The target is the TipAS antibiotic-recognition domain-containing protein from Rhodoplanes elegans.

Target sequence: MFEAIRRHRLAHYAFLAARHVSDEATSGEMTAPDPSLHVLDLERAAVAAAWDMLAAPPASPGGLSALVDYAGEFVEKGYDWPTHWETRFYSVVMDAALSWQSRPED

Starting minibinder sequence: MSRRLRRERERLLRKLSDNRGMLTIVRVVYPIRRAAVRSSGRSEAEIGRLLDEAAERFARREAFYLRRERELLRRIREVEERARR

In silico complex, binder last:
């Protein structure tokens, strides 16, 4: 879980940095290399990393809590999750939480 | 209601549903985190610090989602008012 969060955080910041450079480059450059393809590739990588965080269920309460904290942090900073990501996130979290409540002796 | 206003209303309703889901998640996971911290085998001082941090983060997250819910409801009412004219 923590590694998947780290990969998404890095991919998202790489996308933001590339978008910022692209926005600066359009302000008066003659012909730049095609930076829009690079920005799109980084955006796709960030989206893929977001879905990868949900691909495997959290293995521990610590991993679940880290995922929930990170998801909230992202929204609080004003960023948007991919379309339907929050619906899948809800199912992943609730399934994990219910699986841990069902066996008090273990 | 115009097609544009209908799409905007549907988008806002989806955001509202997502926001309520996030609030439920935060409320469900917070007790799980507290239990995990208490059973972590850490010192009493570390447990106390982690519980205080978790409580502060929970209060901030809950307040954020409640505020966003009120804002989304207000925007939905505005779209519905415009759709009547």
């Amino acid at each position: 879980m923590f590694e998947a969060i780290r990969r998404h955080r890095l991919a998202h910041y790489a996308f933001l940095a590339a978008r910022h450079v692209s926005d600066e480059a359009t302000s008066g450059e003659m012909t730049a290399p095609d930076p829009s393809l690079h920005v799109l590739d980084l955006e796709r990588a960030a989206v893929a990393a977001a879905w990868d965080m949900l691909a495997a269920p959290p293995a521990s309460p610590g991993g679940l809590s880290a995922l929930v904290d990170y998801a909230g942090e992202f929204v609080e900073k004003g960023y948007d999750w991919p379309t339907h990501w929050e619906t899948r996130f809800y199912s992943v979290v609730m399934d994990a939480a219910l699986s841990w409540q069902s066996r008090p002796e273990d | 209601m115009s097609r544009r206003l209908r799409r905007e209303r549907e988008r806002l309703l989806r955001k509202l549903s997502d926001n309520r889901g996030m609030l439920t998640i935060v409320r469900v996971v917070y007790p799980i985190r507290r239990a995990a911290v208490r059973s972590s085998g850490r010192s009493e001082a570390e447990i106390g610090r982690l519980l205080d941090e978790a409580a502060e983060r929970f209060a901030r997250r809950e307040a954020f989602y409640l505020r966003r819910e009120r804002e989304l409801l207000r925007r939905i009412r505005e779209v519905e008012e415009r759709a009547r004219r």

All structures and binding outcomes described here are computational predictions, and none has been measured.

## Trial 1: Positions 24 and 25

Thr24→Val/Ile25→Ala, in the binder's first helix, is predicted to strongly disfavor binding. In the starting design, Thr24 rests against target Tyr90, while Ile25 nestles among target Val68, Phe89, Tyr90 and Val93. Alanine would fill much less of that hydrophobic patch, but the variant cannot be placed reliably on the target, and the two mutations cannot be judged separately here.

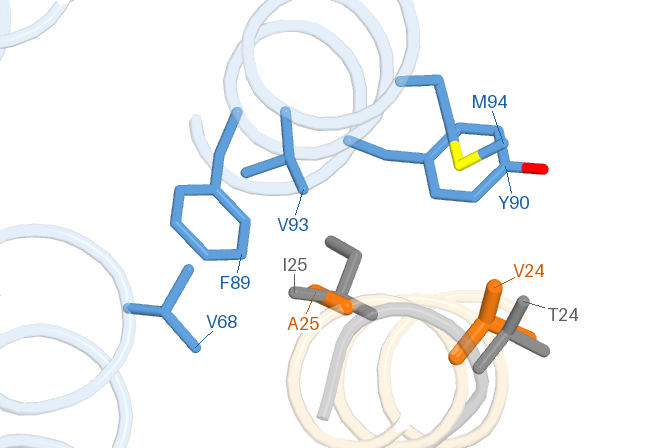
Thr24→Val/Ile25→Ala near target Val68, Phe89, Tyr90 and Val93, with old side chains in gray, new ones in orange and target residues in blue. The close-ups each come from a single predicted structure, whose polar contacts are dashed; the discussion ignores those that don't recur across predictions.

## Trial 2: Positions 60 and 68

Arg60→Lys/Arg68→Asn, in the second helix, is expected to impair binding severely. Binder Arg60 forms a salt bridge with target Glu76, and binder Arg68 grazes target Val75. Lysine keeps the charge with less reach, while asparagine is short and neutral. No dependable bound arrangement emerges to show which change matters.

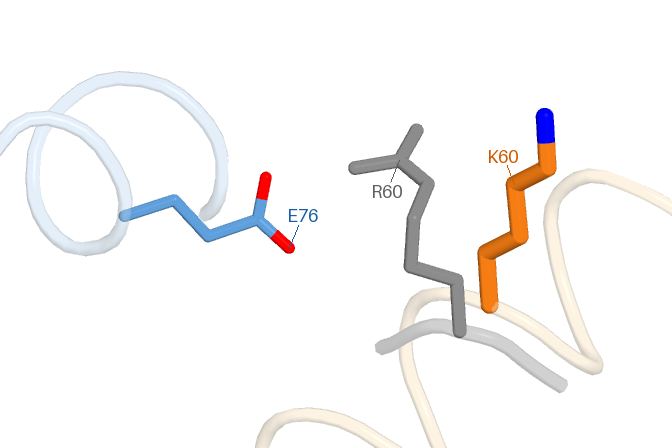
Arg60→Lys beside target Glu76.

## Trial 3: Position 24

Thr24→Val alone is predicted to make a much worse binder. Replacing threonine's hydroxyl with a methyl group seems mild next to target Tyr90, yet the binder's position becomes uncertain, and the old contact does not explain why. The first trial's loss therefore cannot be pinned on Ile25→Ala.

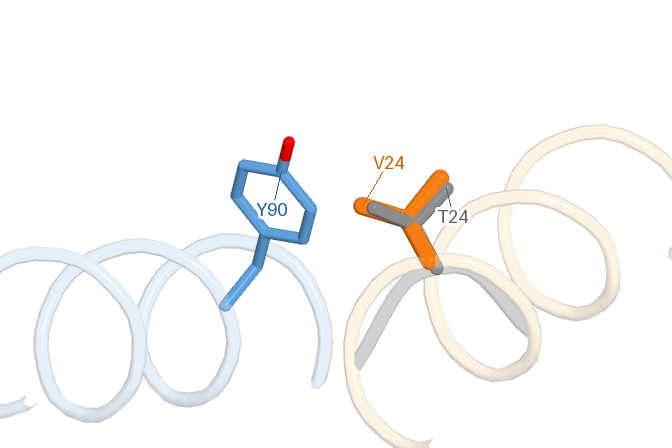
Thr24→Val beside target Tyr90.

## Trial 4: Positions 24 and 61

Carrying Thr24→Val/Arg61→Gln, the binder is predicted to bind more strongly than the starting design. Val24 keeps the contact with target Tyr90. Binder Arg61 lies against target Gly72, forms a salt bridge with Glu76 and hydrogen-bonds to the backbone of Asp69; Gln61 has just a hydrogen bond to that aspartate. Elsewhere, binder Arg33 gains a salt bridge with target Asp69, and binder Ala36 meets target Pro61.

Since Val24 alone fares badly, Gln61 makes the difference in this background, perhaps by letting the helices settle differently. Both mutations pass into the working design.

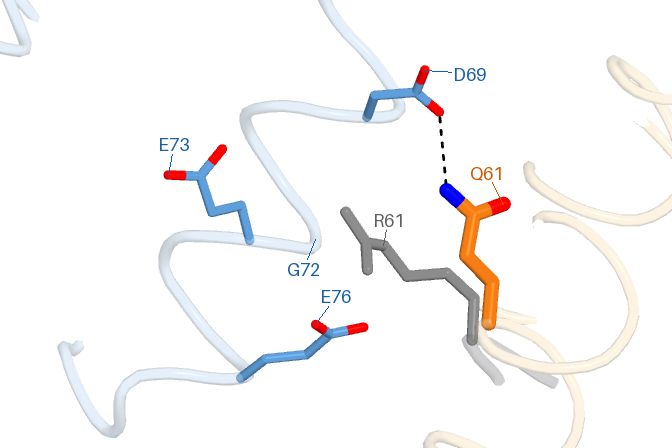
Arg61→Gln near target Asp69, Gly72 and Glu76.

## Trial 5: Positions 25 and 68

Ile25→Phe/Arg68→Glu is expected to weigh heavily against binding compared with the working design. The model finds no convincing placement. A rigid ring may crowd the patch that Ile25 fills around target Phe89 and Tyr90. However, binder Arg68, now resting on target Val75, also becomes negative near an acidic surface, so either mutation could be responsible.

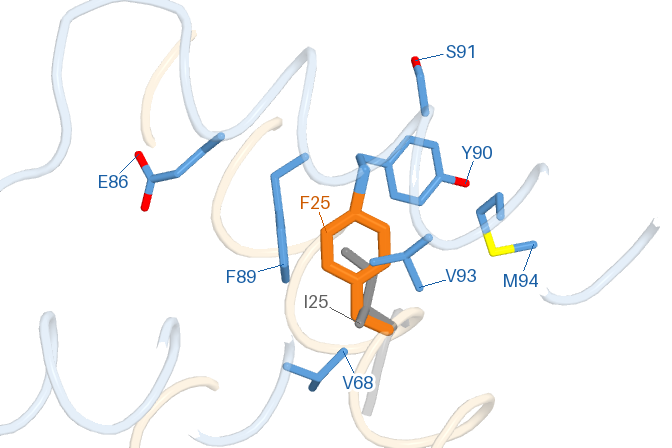
Ile25→Phe among target Val68, Phe89, Tyr90 and Val93.

## Trial 6: Position 61

Gln61→Lys greatly weakens predicted binding. Lysine looks like a natural partner for target Asp69, to which Gln61 hydrogen-bonds, but the complex is no longer modelled with confidence. With Val24 present, both arginine and lysine fare poorly here, suggesting that a shorter, neutral amide fits better than a long cation.

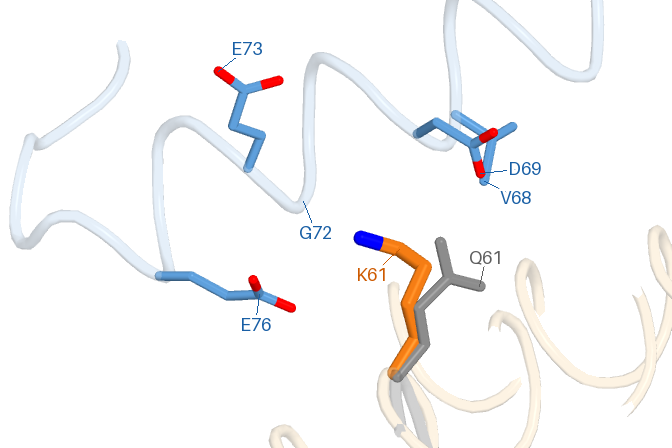
Gln61→Lys, laid onto the earlier design's pose, near target Asp69, Gly72 and Glu76.

## Trial 7: Positions 36 and 65

Ala36→Leu/Tyr65→Phe is expected to yield a far weaker binder. Leu36 still touches target Pro61, and binder Phe65 lies against target Gly72 and Val75, where tyrosine only brushes Gly72. Meanwhile, binder Ile32 loses target Pro61, and Gln61 loses its hydrogen bond to target Asp69. The new packing may come at the expense of more useful contacts.

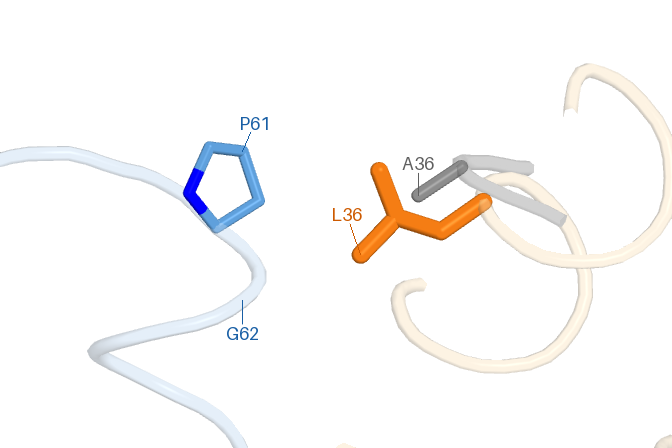
Ala36→Leu beside target Pro61 and Gly62.

## Trial 8: Positions 29 and 69

With Val29→Thr/Glu69→Asp, the computed interaction is stronger than that of the working design. Thr29, similar in shape to valine, keeps the first helix's contacts with target Leu64 and Val68. Binder position 69, in the second helix, has no consistent contact with the target as either residue. The contacts do not explain the gain, and both mutations are carried forward.

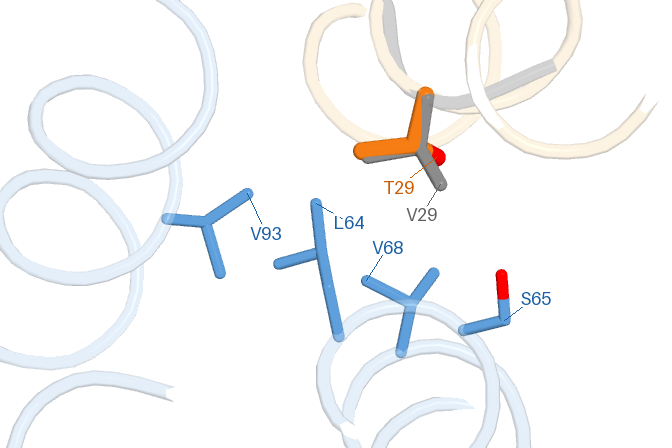
Val29→Thr near target Leu64, Ser65 and Val68.

## Trial 9: Position 18

Asp18→Ser, in the first helix, is predicted to be highly unfavorable for binding. Binder Asp18 sits against target Glu86, so removing its negative charge might be expected to relieve repulsion. Serine keeps that contact, but binder Arg68 loses target Val75 some distance away. The cause is unclear; an apparent charge clash is not always worth removing.

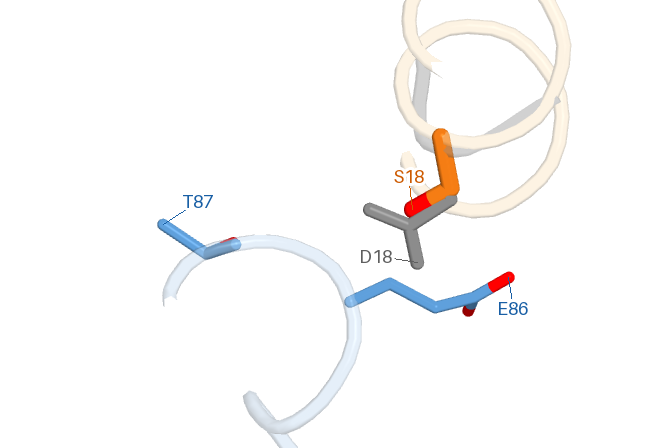
Asp18→Ser beside target Glu86 and Thr87.

## Trial 10: Positions 32 and 33

Ile32→Leu/Arg33→Tyr does major harm to modelled binding. In the working design, Ile32 touches target Leu64, Ala97 and Trp100, and Arg33 pairs with target Asp69. Leucine branches differently, and tyrosine cannot form a salt bridge. Either could account for the variant having no well-defined position on the target.

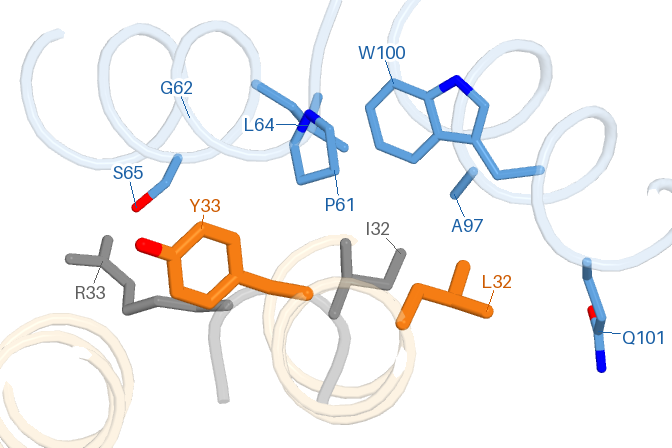
Ile32→Leu/Arg33→Tyr near target Pro61, Leu64, Ser65, Ala97 and Trp100.

## Trial 11: Position 21

Gly21→Lys is predicted to make a better binder. Glycine, in the first helix, only skims target Tyr90, whereas lysine lies along both Thr87 and Tyr90. Binder Met22 also gains contact with target Glu86, and Arg33 with target Ser65. A side chain here plausibly fills empty space, and replacing flexible glycine may steady the helix. Lys21 joins the working design.

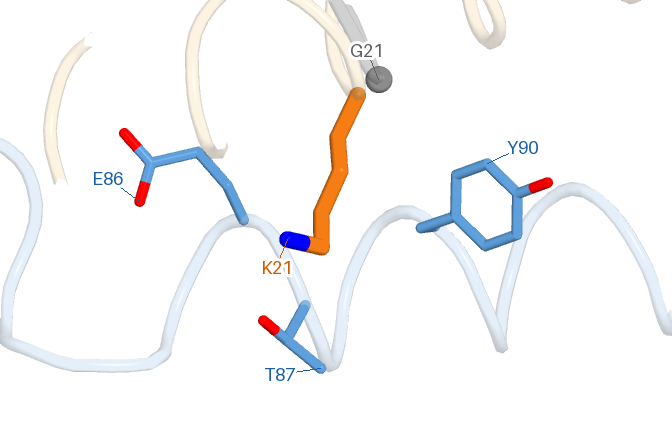
Gly21→Lys near target Glu86, Thr87 and Tyr90.

## Trial 12: Positions 24 and 68

Carrying Val24→Tyr/Arg68→Leu, the binder is expected to hold the target much more weakly than the working design does. Tyr24 keeps target Tyr90 and also reaches Met94. However, Leu68 scarcely reaches target Val75, where arginine rests, and Ile32 slips off target Pro61. The extra aromatic contact apparently fails to offset these losses, though neither mutation is isolated.

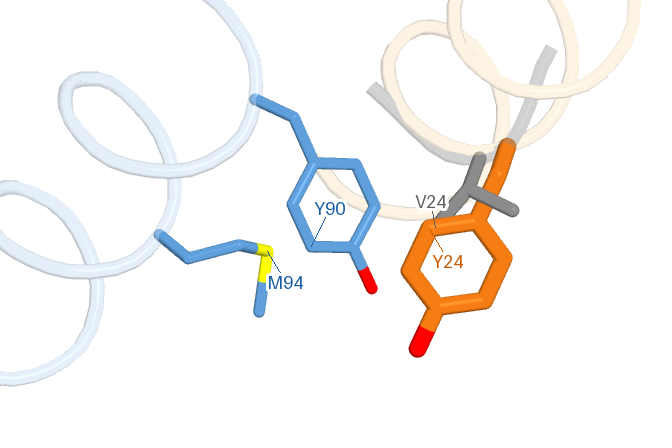
Val24→Tyr beside target Tyr90 and Met94.

## Trial 13: Positions 21 and 32

Lys21→Phe/Ile32→Tyr, both along the first helix, strongly disfavors binding in the model. Phe21 adds target Glu86 to its contacts with Thr87 and Tyr90, while Tyr32 keeps target Ala97 and Trp100 but loses Pro61. Binder Arg33 loses its hydrogen bond to the backbone of target Ser65, and Arg68 leaves target Val75. One or both rings may shift how the binder sits.

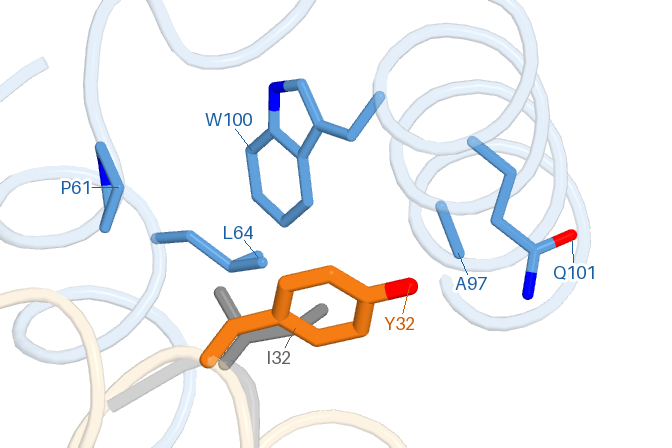
Ile32→Tyr near target Pro61, Ala97 and Trp100.

## Trial 14: Positions 57 and 68

Arg57→Tyr/Arg68→Asn is predicted to impair binding sharply. Tyr57, in the second helix, still touches target Asp69 but gives up arginine's salt bridge, and Asn68 does not hold on to target Val75. The hydrogen bonds from binder Arg33 to the target Ser65 backbone and from Gln61 to target Asp69 disappear, as does Ala36's contact with target Pro61. Losing the two arginines seems to loosen a wider network.

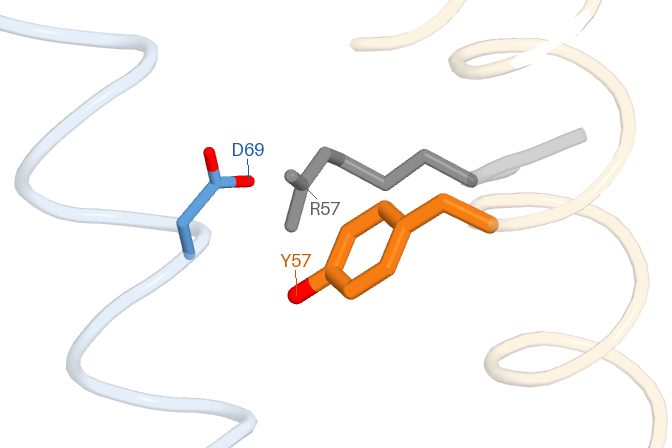
Arg57→Tyr beside target Asp69.

## Trial 15: Positions 15 and 22

Lys15→Gln/Met22→Glu, in the first helix, is expected to give a much poorer binder. Gln15 loses lysine's salt bridge with Asp80 in a target loop. Glu22 stays against target Phe89 and Glu86, but loses Ala71 and brings a negative charge close to Glu86. Binder Arg33 also packs less against target Ser65, and Arg68 leaves Val75. Both mutations make the binder more negative opposite acidic residues, a plausible reason for the decline.

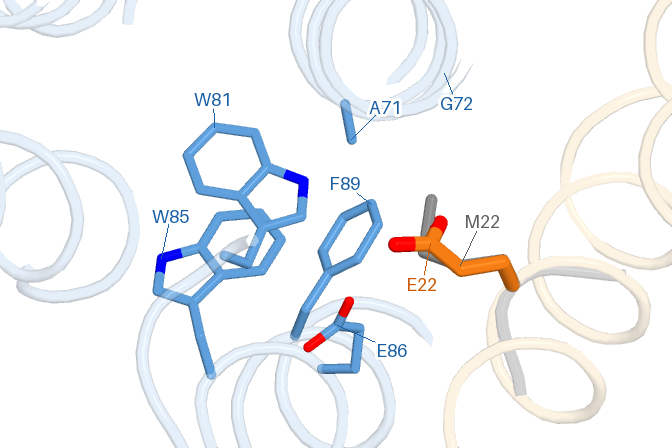
Met22→Glu near target Ala71, Glu86 and Phe89.

## Trial 16: Positions 15 and 61

With Lys15→Leu/Gln61→Glu, the predicted interaction is weaker than that of the working design. Leu15 cannot keep the salt bridge to target Asp80. Glu61 has glutamine's shape, but exchanges the hydrogen bond to target Asp69 for a close approach of like charges. Either could contribute to the loss.

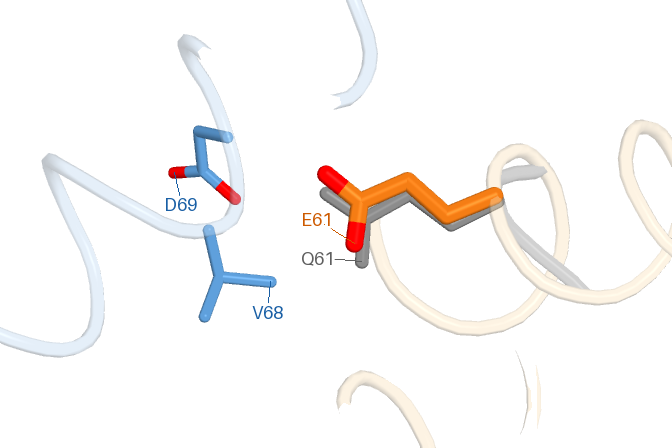
Gln61→Glu beside target Val68 and Asp69.

## Trial 17: Position 21

Lys21→Glu is predicted to have a roughly neutral influence on binding. Glutamate keeps the contacts with target Thr87 and Tyr90 and adds hydrogen bonds to Thr87's side chain and backbone, while binder Val28 gains target Val93. Since opposite charges do about equally well, a side chain lying along this surface seems to matter more than its charge. The working design keeps Lys21.

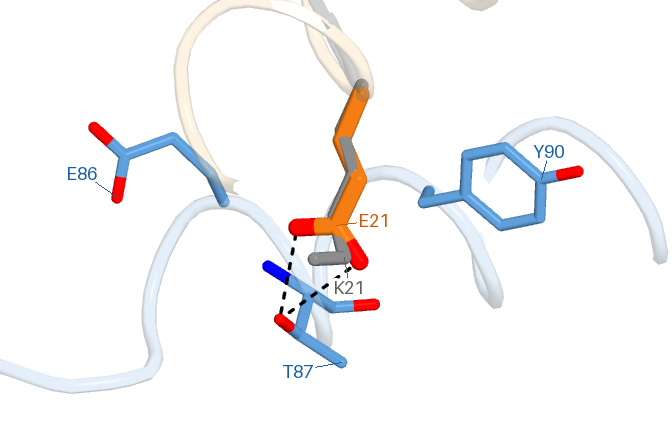
Lys21→Glu near target Glu86, Thr87 and Tyr90.

## Trial 18: Positions 25 and 29

Ile25→Val/Thr29→Val makes little difference to computed binding. Val25 retains isoleucine's contacts with target Val68, Phe89, Tyr90 and Val93, and Val29 still meets target Leu64 and Val68, although Ile32 loses target Pro61. Both positions keep compact, beta-branched side chains, which may explain the tolerance. The working design is unchanged.

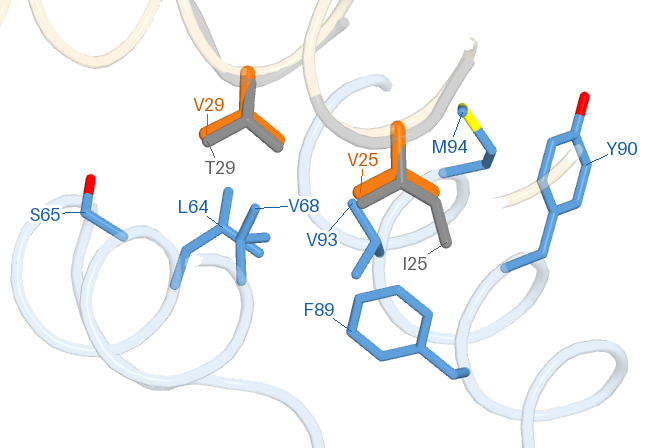
Ile25→Val/Thr29→Val near target Leu64, Val68, Phe89, Tyr90 and Val93.

## The final design

The best design overall carries Gly21→Lys/Thr24→Val/Val29→Thr/Arg61→Gln/Glu69→Asp. Its interface is modelled with confidence, and it is predicted to bind far better than the starting design.

Final sequence: MSRRLRRERERLLRKLSDNRKMLVIVRVTYPIRRAAVRSSGRSEAEIGRLLDEAAERFARQEAFYLRRDRELLRRIREVEERARR

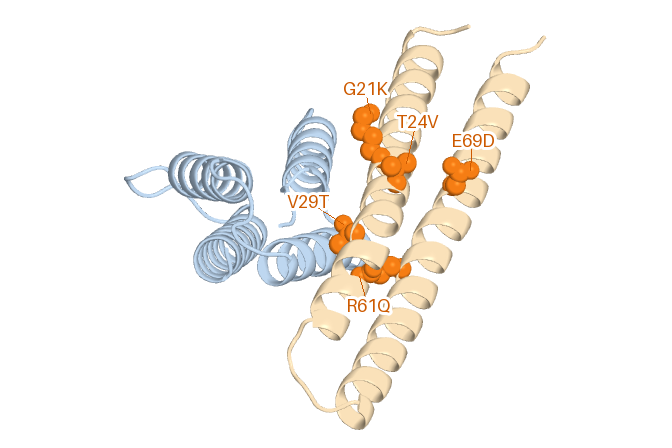
The final complex, with the target in pale blue, the binder in pale orange and side chains that differ from the start as orange spheres.

## What this target wants

The predictions favor a first helix that lays moderately sized, mostly nonpolar side chains along the target's hydrophobic surface. Binder Met22, Val24, Ile25 and Val28 cover the region around target Val68, Phe89, Tyr90, Val93 and Met94. Thr29 meets target Leu64 and Val68, while Ile32 and Ala36 cover the end formed by target Pro61, Ala97 and Trp100. Valines are tolerated together at binder positions 25 and 29. Position 21 does better with lysine or glutamate than with glycine, reaching target Thr87 and Tyr90.

Around this core, the predictions favor partners for the target's acidic residues: binder Lys15 for target Asp80, and Arg33, Arg57 and neutral Gln61 for target Asp69. Val24 is favored only in company with Gln61. Binder Phe64 and Arg68 lie against target Val75, and Asp18 is best kept despite its proximity to target Glu86.

The single changes to avoid are lysine at binder position 61 and serine at 18. Aromatic rings at 21, 24, 25, 32, 33 or 57, leucine at 36, glutamate at 22 or 61, and replacements of Lys15 or Arg68 also appear in designs predicted to bind worse. Each of those comes paired with another mutation, so its individual effect remains uncertain.